The target was the crossover junction endodeoxyribonuclease RuvC from Bacteria candidate phyla.

Target sequence: MSFLRVLGVDPGYGRTGLGVVDVTGGDATWVWHSVIDTSPESAFVERLAAVRNDVREAIRRFSPTVACVESLFFQTNAKTAMKVGMARGVIMLALADAGLPIVEVTPNQVKQGIAGWGNADKKQVQAMVTRLLKLANPPKPDDAADALALAIVGGLVHRQSRSIG

Starting minibinder sequence: DNIDFMPDDARAFMKEVKRLGNLKLFKILLRNAEIIGSKEYGYDKFSKESQEYVRGTKEYLEMLIAEQ

Predicted complex (target, then binder):
């Protein structure tokens, strides 16, 4: 049984979460986490280029073999939804250019995989991430904790698809 | 290329997308627009202006793919 190193990416227009974990047999080990903050004063295309560059750097540093990105989640504002979709597109391109299989998971899949049920609240998910990764303190900021949750669940989902396939 | 329906920053981004000419990127962005334009996402509850933005972006990306 080999370790599966997973890069989780929580796409956002102003802040994007990044998390790297090693997943084996239902266990997960923290490797790294961060966030990508972009200035609201920068042009939109410059902000997206920064996101792409930081994702490429994380791939270079940690050599993940699988990536996980959250599925597009409902937004109340179509303009916001389209901006998040554009950021997500840049992220997915960077992952695909690196040759990474991309696992997409829904918010309910993350909650189910981390907390054991799909209606878990955000604090319950973050507390479980902290416990699963054996961290002394909850990862901060929240976007990084969310990205770590994606990395854990992405690893579990990826192993299941290969076992079935 | 008629992208005047897009907000200014989206239009700037889409011009860069076209300039790059990357088919993989076109397809990723089209899939995202298809998701946002789905009933399950709540497209039917968007304003007419927002629906036009989503639909027009989808159509523009389809055109870019066809030109490849």
């Amino acid at each position: 049984m080999s370790f599966l190193r997973v890069l989780g990416v929580d796409p956002g227009y102003g802040r994007t979460g990044l998390g790297v974990v090693d997943v084996t047999g239902g266990d997960a080990t923290w490797v790294w986490h961060s966030v990508i903050d972009t200035s609201p004063e920068s042009a939109f295309v410059e902000r997206l280029a920064a996101v792409r560059n930081d994702v490429r750097e994380a791939i270079r540093r940690f050599s993940p073999t699988v990536a996980c990105v959250e599925s597009l989640f409902f937004q109340t504002n179509a303009k916001t939804a389209m901006k998040v979709g554009m950021a997500r597109g840049v992220i997915m391109l960077a992952l695909a250019d690196a040759g990474l299989p991309i696992v997409e998971v829904t918010p309910n899949q993350v909650k189910q995989g981390i907390a054991g049920w799909g209606n878990a609240d955000k604090k319950q998910v973050q507390a479980m991430v902290t416990r699963l990764l054996k961290l002394a303190n909850p990862p901060k900021p929240d976007d990084a904790a969310d990205a770590l949750a994606l990395a854990i669940v992405g690893g579990l989902v990826h192993r299941q698809s290969r076992s079935i396939g | 290329d008629n992208i005047d329906f897009m907000p200014d920053d989206a239009r700037a981004f889409m011009k860069e997308v076209k300039r790059l000419g990357n088919l993989k990127l076109f397809k990723i962005l089209l899939r995202n627009a298809e998701i946002i334009g789905s009933k399950e996402y709540g497209y039917d509850k968007f304003s007419k202006e927002s629906q036009e933005y989503v639909r027009g972006t989808k159509e523009y990306l389809e055109m870019l793919i066809a030109e490849q």

All structures and binding outcomes described here were computational predictions, not measurements.

The G42W/Y53I mutant was compared with the starting design, and its predicted binding was far worse. The binder's loop residue Gly42 had grazed target Phe74, while Tyr53 in helix 3 had rested against target Lys79 and Met82. The mutant could not be placed reliably on the target, leaving each substitution's share of the damage unknown. The starting design remained the parent sequence.

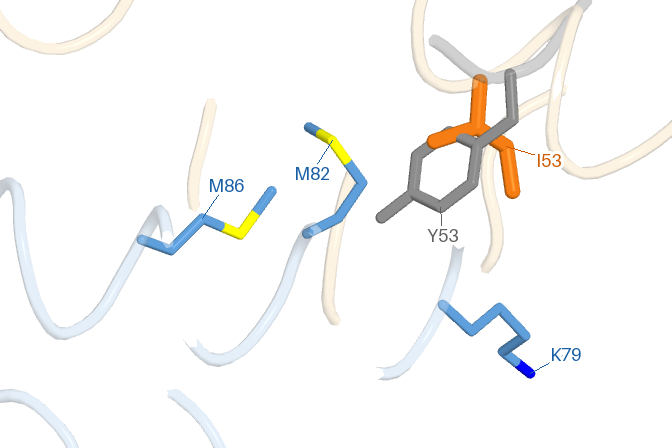
Y53I beside target Lys79, Met82 and Met86, with the old side chain in gray, the new one in orange and target residues in blue. The close-ups each come from a single predicted structure, whose polar contacts are dashed; the text goes by what most predictions agree on, which may be fewer bonds.

M14D/I36V made for a much poorer predicted binder, with no dependable bound structure. Met14 in binder helix 1 had only brushed target Met86, whereas Ile36 in helix 2 had covered target Leu72, Ala81 and Met82. Either a new charge near this nonpolar surface or a shorter side chain upon it could have been responsible.

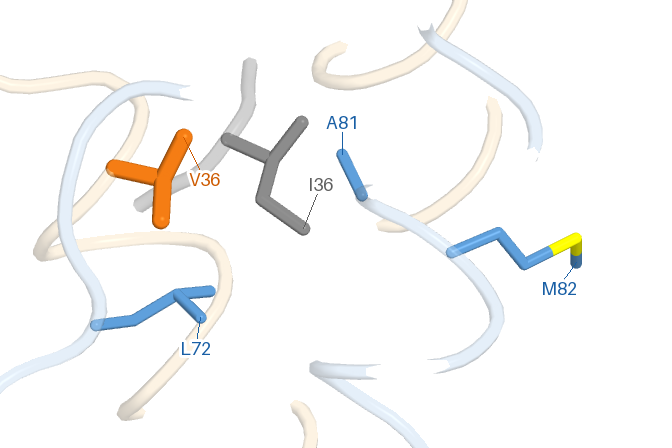
I36V with target Leu72, Ala81 and Met82.

In comparison with the parent sequence, the binder carrying A10M showed essentially no change in predicted affinity. Ala10 in helix 1 had touched target Met86, and methionine reached further, to target Phe44, Met82 and Lys83. Binder Met14 and Leu29 also settled against target Met86, and binder Glu16 against target Val45. The added contacts brought no evident benefit, and alanine was retained.

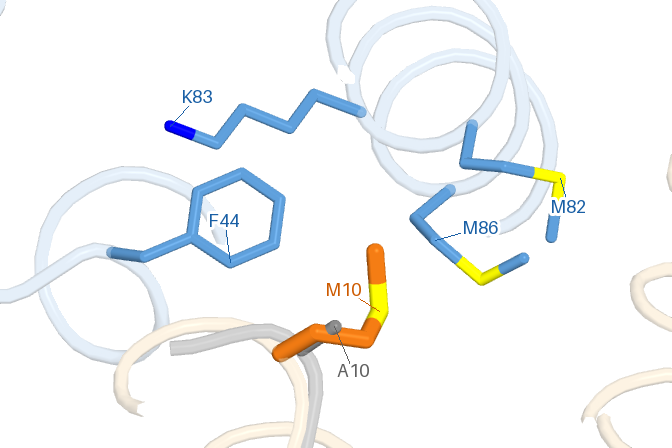
A10M among target Phe44, Met82, Lys83 and Met86.

Relative to the parent sequence, M14L/L25Y made the modelled interaction far weaker. Binder Met14 had lain at the margin of target Met86, and Leu25 in helix 2 against target Leu93. No trustworthy complex emerged. Burying a tyrosine hydroxyl on a nonpolar surface may have been costly, but its effect could not be separated from that of M14L.

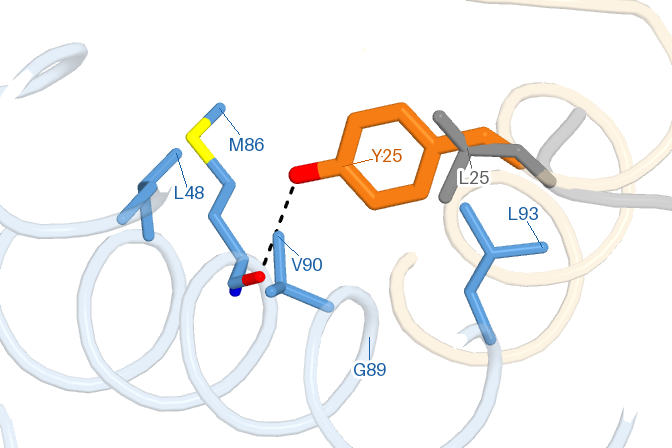
L25Y with target Leu48, Met86, Gly89, Val90 and Leu93.

The P7D mutant was judged about equal to the parent sequence in predicted binding. Pro7, in the loop before binder helix 1, had leaned on target Lys79. Aspartate preserved that contact and added a salt bridge to the lysine, with small packing shifts elsewhere. The ion pair may have done little more than repay the cost of shedding water, and the substitution was not kept.

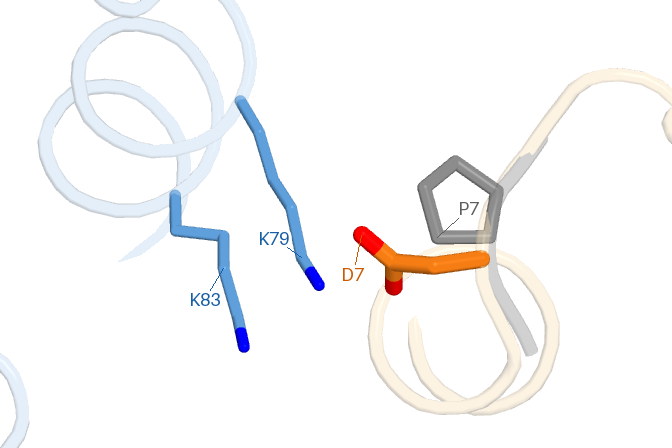
P7D near target Lys79 and Lys83.

Against the target, N32F made for a far worse binder in the prediction. Asn32 in helix 2 had sat against target Leu72 and Gly85, hydrogen bonding to the Gly85 backbone and to Arg88. With phenylalanine, the binder had no reliable placement. The ring could supply neither hydrogen bond and was probably too bulky so close to the target helix.

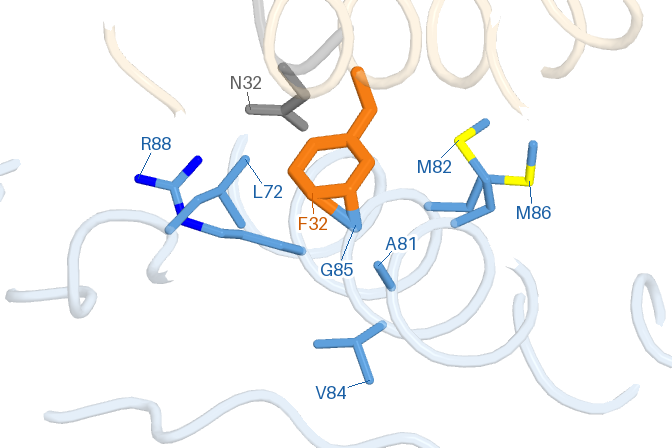
N32F and surrounding target residues, including Leu72, Gly85 and Arg88.

The binder carrying F46I showed a large loss of predicted affinity against the parent sequence. Its loop residue Phe46 had lain over target Ala78, which isoleucine scarcely reached, and a new contact between binder Glu16 and target Val45 did not compensate. Because alanine projects so little, covering it probably depended on the reach of the ring.

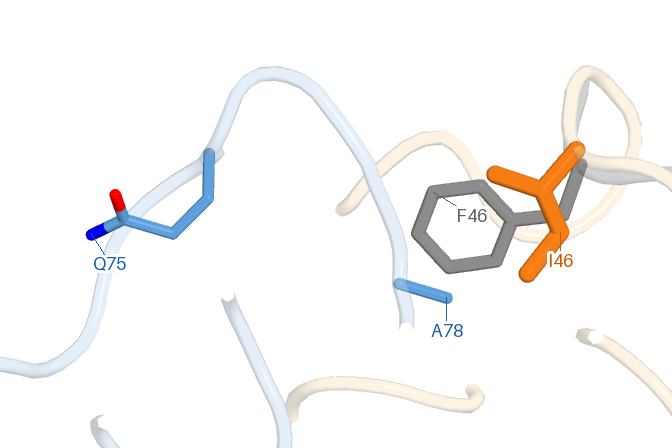
F46I beside target Gln75 and Ala78.

R31E made the computed interaction weaker than that of the parent sequence. Arg31 in binder helix 2 had formed a salt bridge with target Glu104, despite lying near target Arg88. Reversing the charge removed the bridge and set two carboxylates close together, which apparently outweighed any relief of repulsion between the arginines.

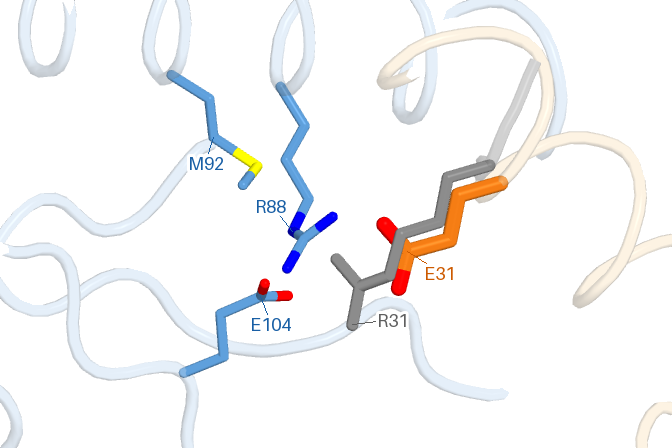
R31E with target Arg88, Met92 and Glu104.

The L25F mutant was assessed against the parent sequence and predicted to bind better. Leu25 in helix 2 had contacted only target Leu93, while phenylalanine spread across Gly89 and Val90 as well, although binder Asn32 lost its packing against target Gly85. The ring plausibly filled the hollow left by Gly89, without the hydroxyl carried by the earlier tyrosine. This mutant became the parent sequence.

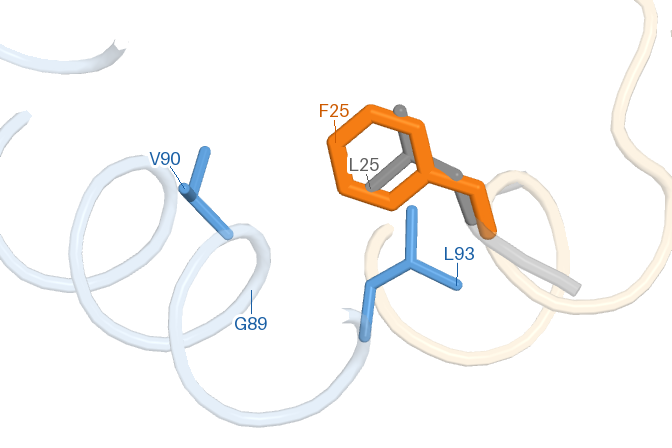
L25F beside target Gly89, Val90 and Leu93.

F13N/I36W yielded a much worse predicted binder, whose position on the target was uncertain. Phe13 in helix 1 had occupied a hydrophobic patch of target Phe44, Leu48, Met86 and Val90, and binder Ile36 had met target Ala81 and Met82. Asparagine was a poor chemical match for that patch and tryptophan may have crowded helix 2, but neither effect was isolated.

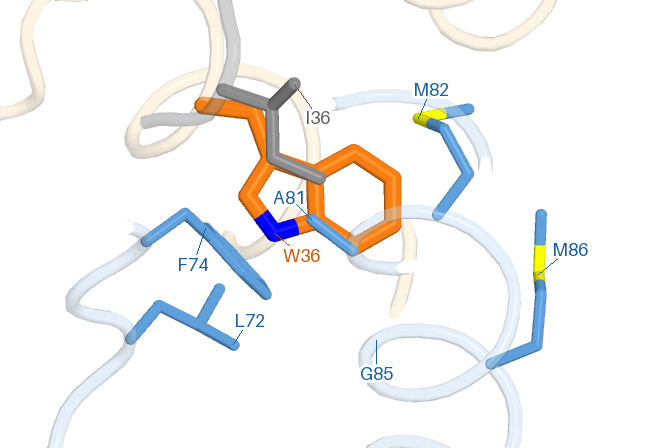
I36W among target residues including Leu72, Phe74, Ala81 and Met82.

Compared with the parent sequence, the I35W binder lost predicted affinity. Ile35 in helix 2 had rested on target Leu72. Tryptophan maintained that contact and donated a hydrogen bond to the Leu72 backbone, while binder Ile36 gained contact with the same leucine. These seemingly favorable changes did not explain the loss.

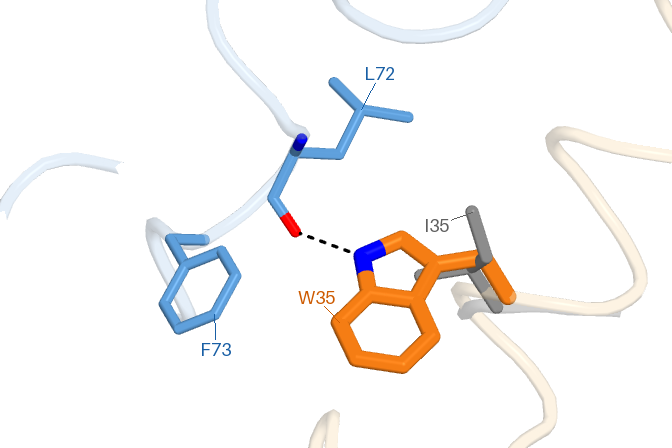
I35W next to target Leu72 and Phe73.

Relative to the parent sequence, F13V/F46W weakened the modelled interaction. Binder Val13 still met target Phe44, Leu48 and Met86, gaining Val45 but losing Val90, and binder Trp46 stayed on target Ala78. Elsewhere, binder Ala10 lost target Met86 and binder Ile36 picked up target Leu72. Valine may have underfilled the hydrophobic patch, though the larger loop residue could also have contributed.

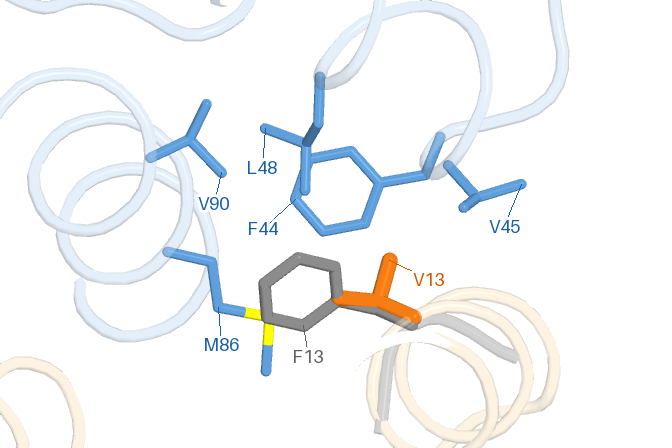
F13V with target Phe44, Val45, Leu48, Met86 and Val90.

When the I28R/Y41E mutant was set against the parent sequence, its predicted binding was far worse. Ile28 in binder helix 2 had covered target Gly89, Met92 and Leu93. The binder's loop residue Tyr41 had nestled against target Phe73, Phe74, Gln75 and Ala81, hydrogen bonding to the backbones of Phe73 and Gln75. No reliable complex remained, perhaps because both substitutions brought charge into largely nonpolar sites.

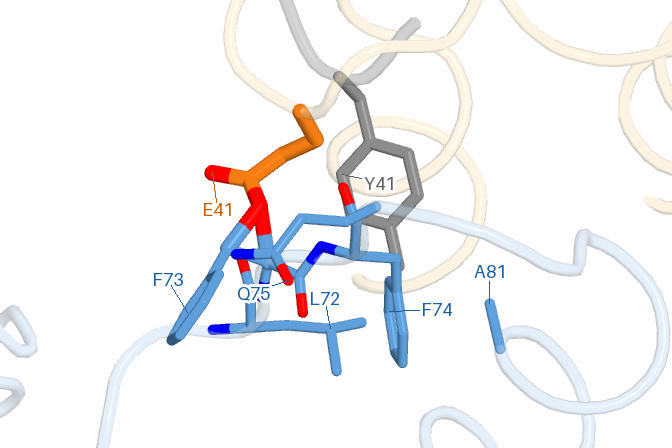
Y41E with target Leu72, Phe73, Phe74, Gln75 and Ala81.

A12P made for a poorer binder in the model. Alanine and proline alike only skimmed target Val45 from helix 1, but binder Asp9 lost its contact with target Phe44, as did binder Ala10 with target Met86. Proline lacks a backbone amide hydrogen and probably disturbed the helix carrying those neighbors. An added contact between binder Ile36 and target Leu72 did not offset this.

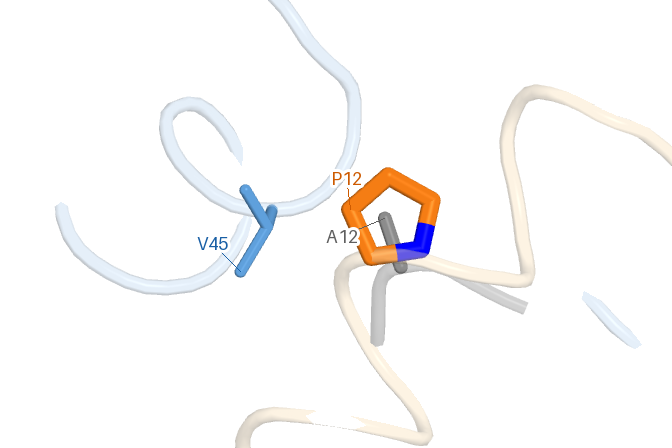
A12P near target Val45.

The binder carrying I36F/F46M showed a steep fall in predicted affinity from the parent sequence. Its Phe36 added target Leu72 and Gly85 to the existing Ala81 and Met82 contacts, but its Met46 let go of target Ala78. Binder Tyr41 and Val54 also lost target Ala81 and Met82, respectively. Uncovering Ala78 echoed F46I, although the new ring may also have displaced its neighbors.

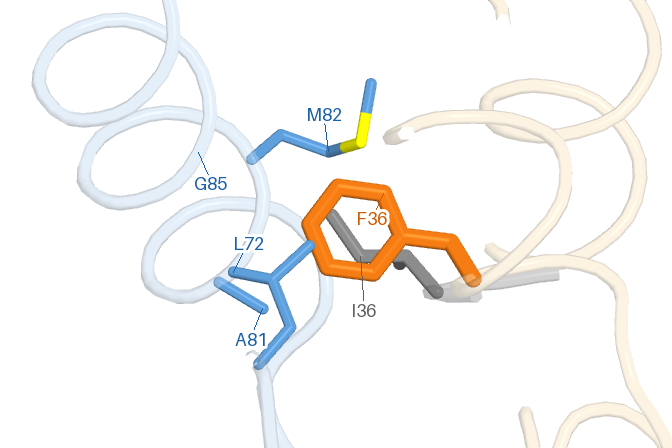
I36F among target Leu72, Ala81, Met82 and Gly85.

I28W left the predicted interaction far weaker than that of the parent sequence, with no credible bound arrangement. Binder Ile28 had fitted against target Gly89, Met92 and Leu93. Since tryptophan is also hydrophobic, the likelier problem was its size and shape between closely apposed helices.

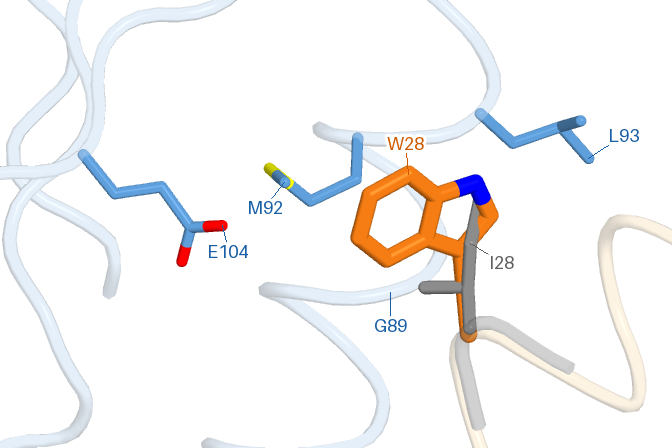
I28W with target Gly89, Met92, Leu93 and Glu104.

The G37A/S50D mutant was weighed against the parent sequence, and its computed binding was better. Ser50 in binder helix 3 had hardly reached target Ala78, whereas aspartate packed against it and formed a salt bridge with target Lys79. Binder position 37 made no consistent target contact before or after, though alanine may have steadied helix 2. Either substitution could have helped, and both passed into the parent sequence.

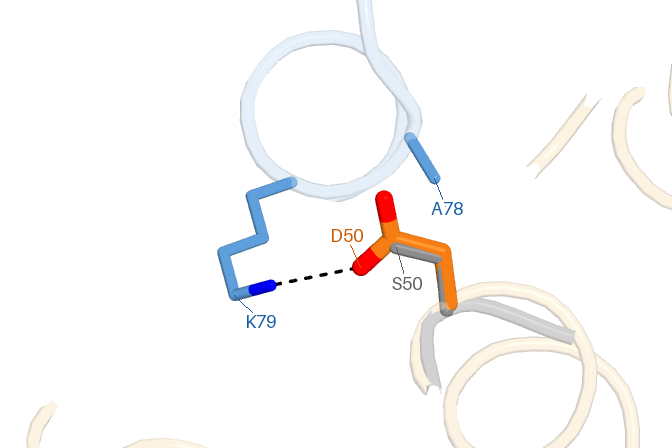
S50D beside target Ala78 and Lys79.

Against the target, N32E made for a better predicted binder. Asn32 in helix 2 had touched target Leu72 and hydrogen bonded to the Gly85 backbone and Arg88. Glutamate gave up the leucine contact and the backbone bond, instead lying along Gly85 and Arg88 and forming a salt bridge with the arginine. Unlike phenylalanine, a slender, flexible acid apparently suited both the space and the charge. It joined the parent sequence.

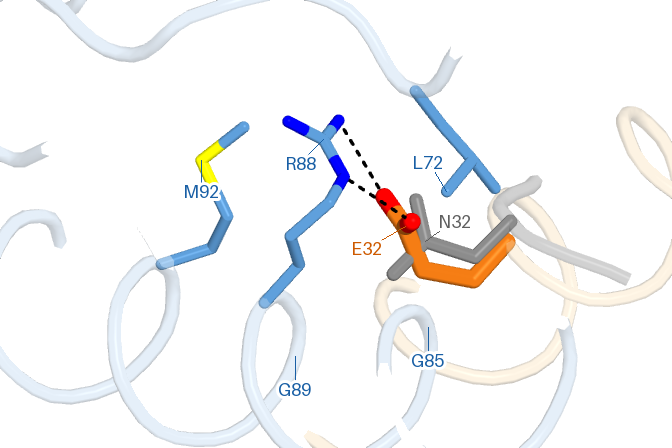
N32E with target Leu72, Gly85, Arg88, Gly89 and Met92.

In comparison with the parent sequence, the binder carrying Y53D showed a large loss of predicted affinity. Tyr53 in helix 3 had stretched across target Lys79 and Met82, while aspartate only grazed Met82 and formed no bridge to the lysine. The lost aromatic packing was the probable cause, and may also have hurt the earlier mutant containing Y53I. Tyrosine was retained.

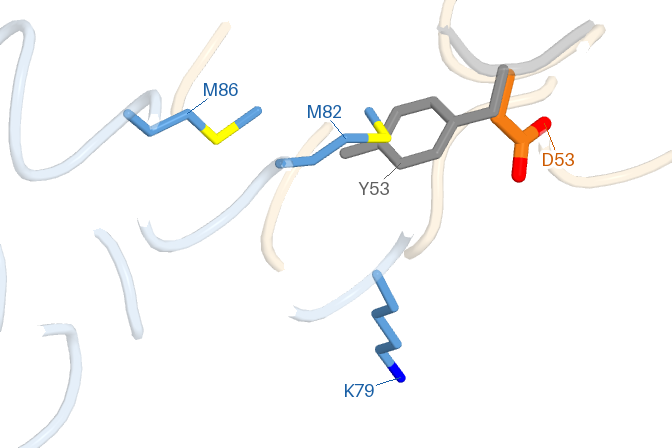
Y53D near target Lys79, Met82 and Met86.

The best design overall carried L25F/N32E/G37A/S50D. It was predicted to bind far better than the starting design, through a confidently modelled interface.

Final sequence: DNIDFMPDDARAFMKEVKRLGNLKFFKILLREAEIIASKEYGYDKFSKEDQEYVRGTKEYLEMLIAEQ

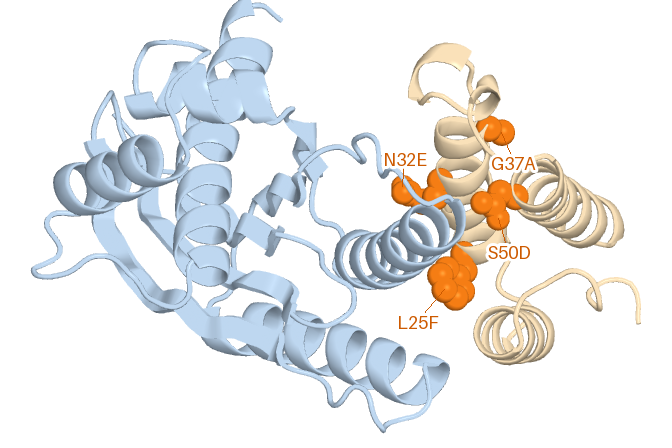
The whole final complex, with the target in pale blue, the binder in pale orange and side chains that differ from the start as orange spheres.

The predictions favored a binder that covered the nonpolar face of the target helix from Ala78 to Leu93, and the patches beside it, with closely sized side chains. On the binder, single substitutions supported phenylalanine at 25 over target Gly89, Val90 and Leu93, isoleucine at 28 by target Met92, isoleucine at 35 on target Leu72, phenylalanine at 46 over target Ala78, and tyrosine at 53 across target Lys79 and Met82. Binder Phe13 in the patch around target Phe44, Ile36 on target Ala81 and Met82, and Tyr41 along the target loop backbone also appeared worth preserving, although they were changed only in double mutants.

Around that core, the predictions favored complementary charges: binder Arg31 facing target Glu104, binder Glu32 facing target Arg88 and, tested only together with Ala37, binder Asp50 facing target Lys79. Salt bridges from binder Asp9 and Lys24 to target Lys83 and Asp97 were also present but never probed. The changes to avoid in the binder were large rings at 28, 32 and 35, smaller replacements for the aromatics at 46 and 53, an acid at 31 and proline within helix 1. Extra contacts alone, as at positions 7, 10 and 35, were not enough to improve predicted binding.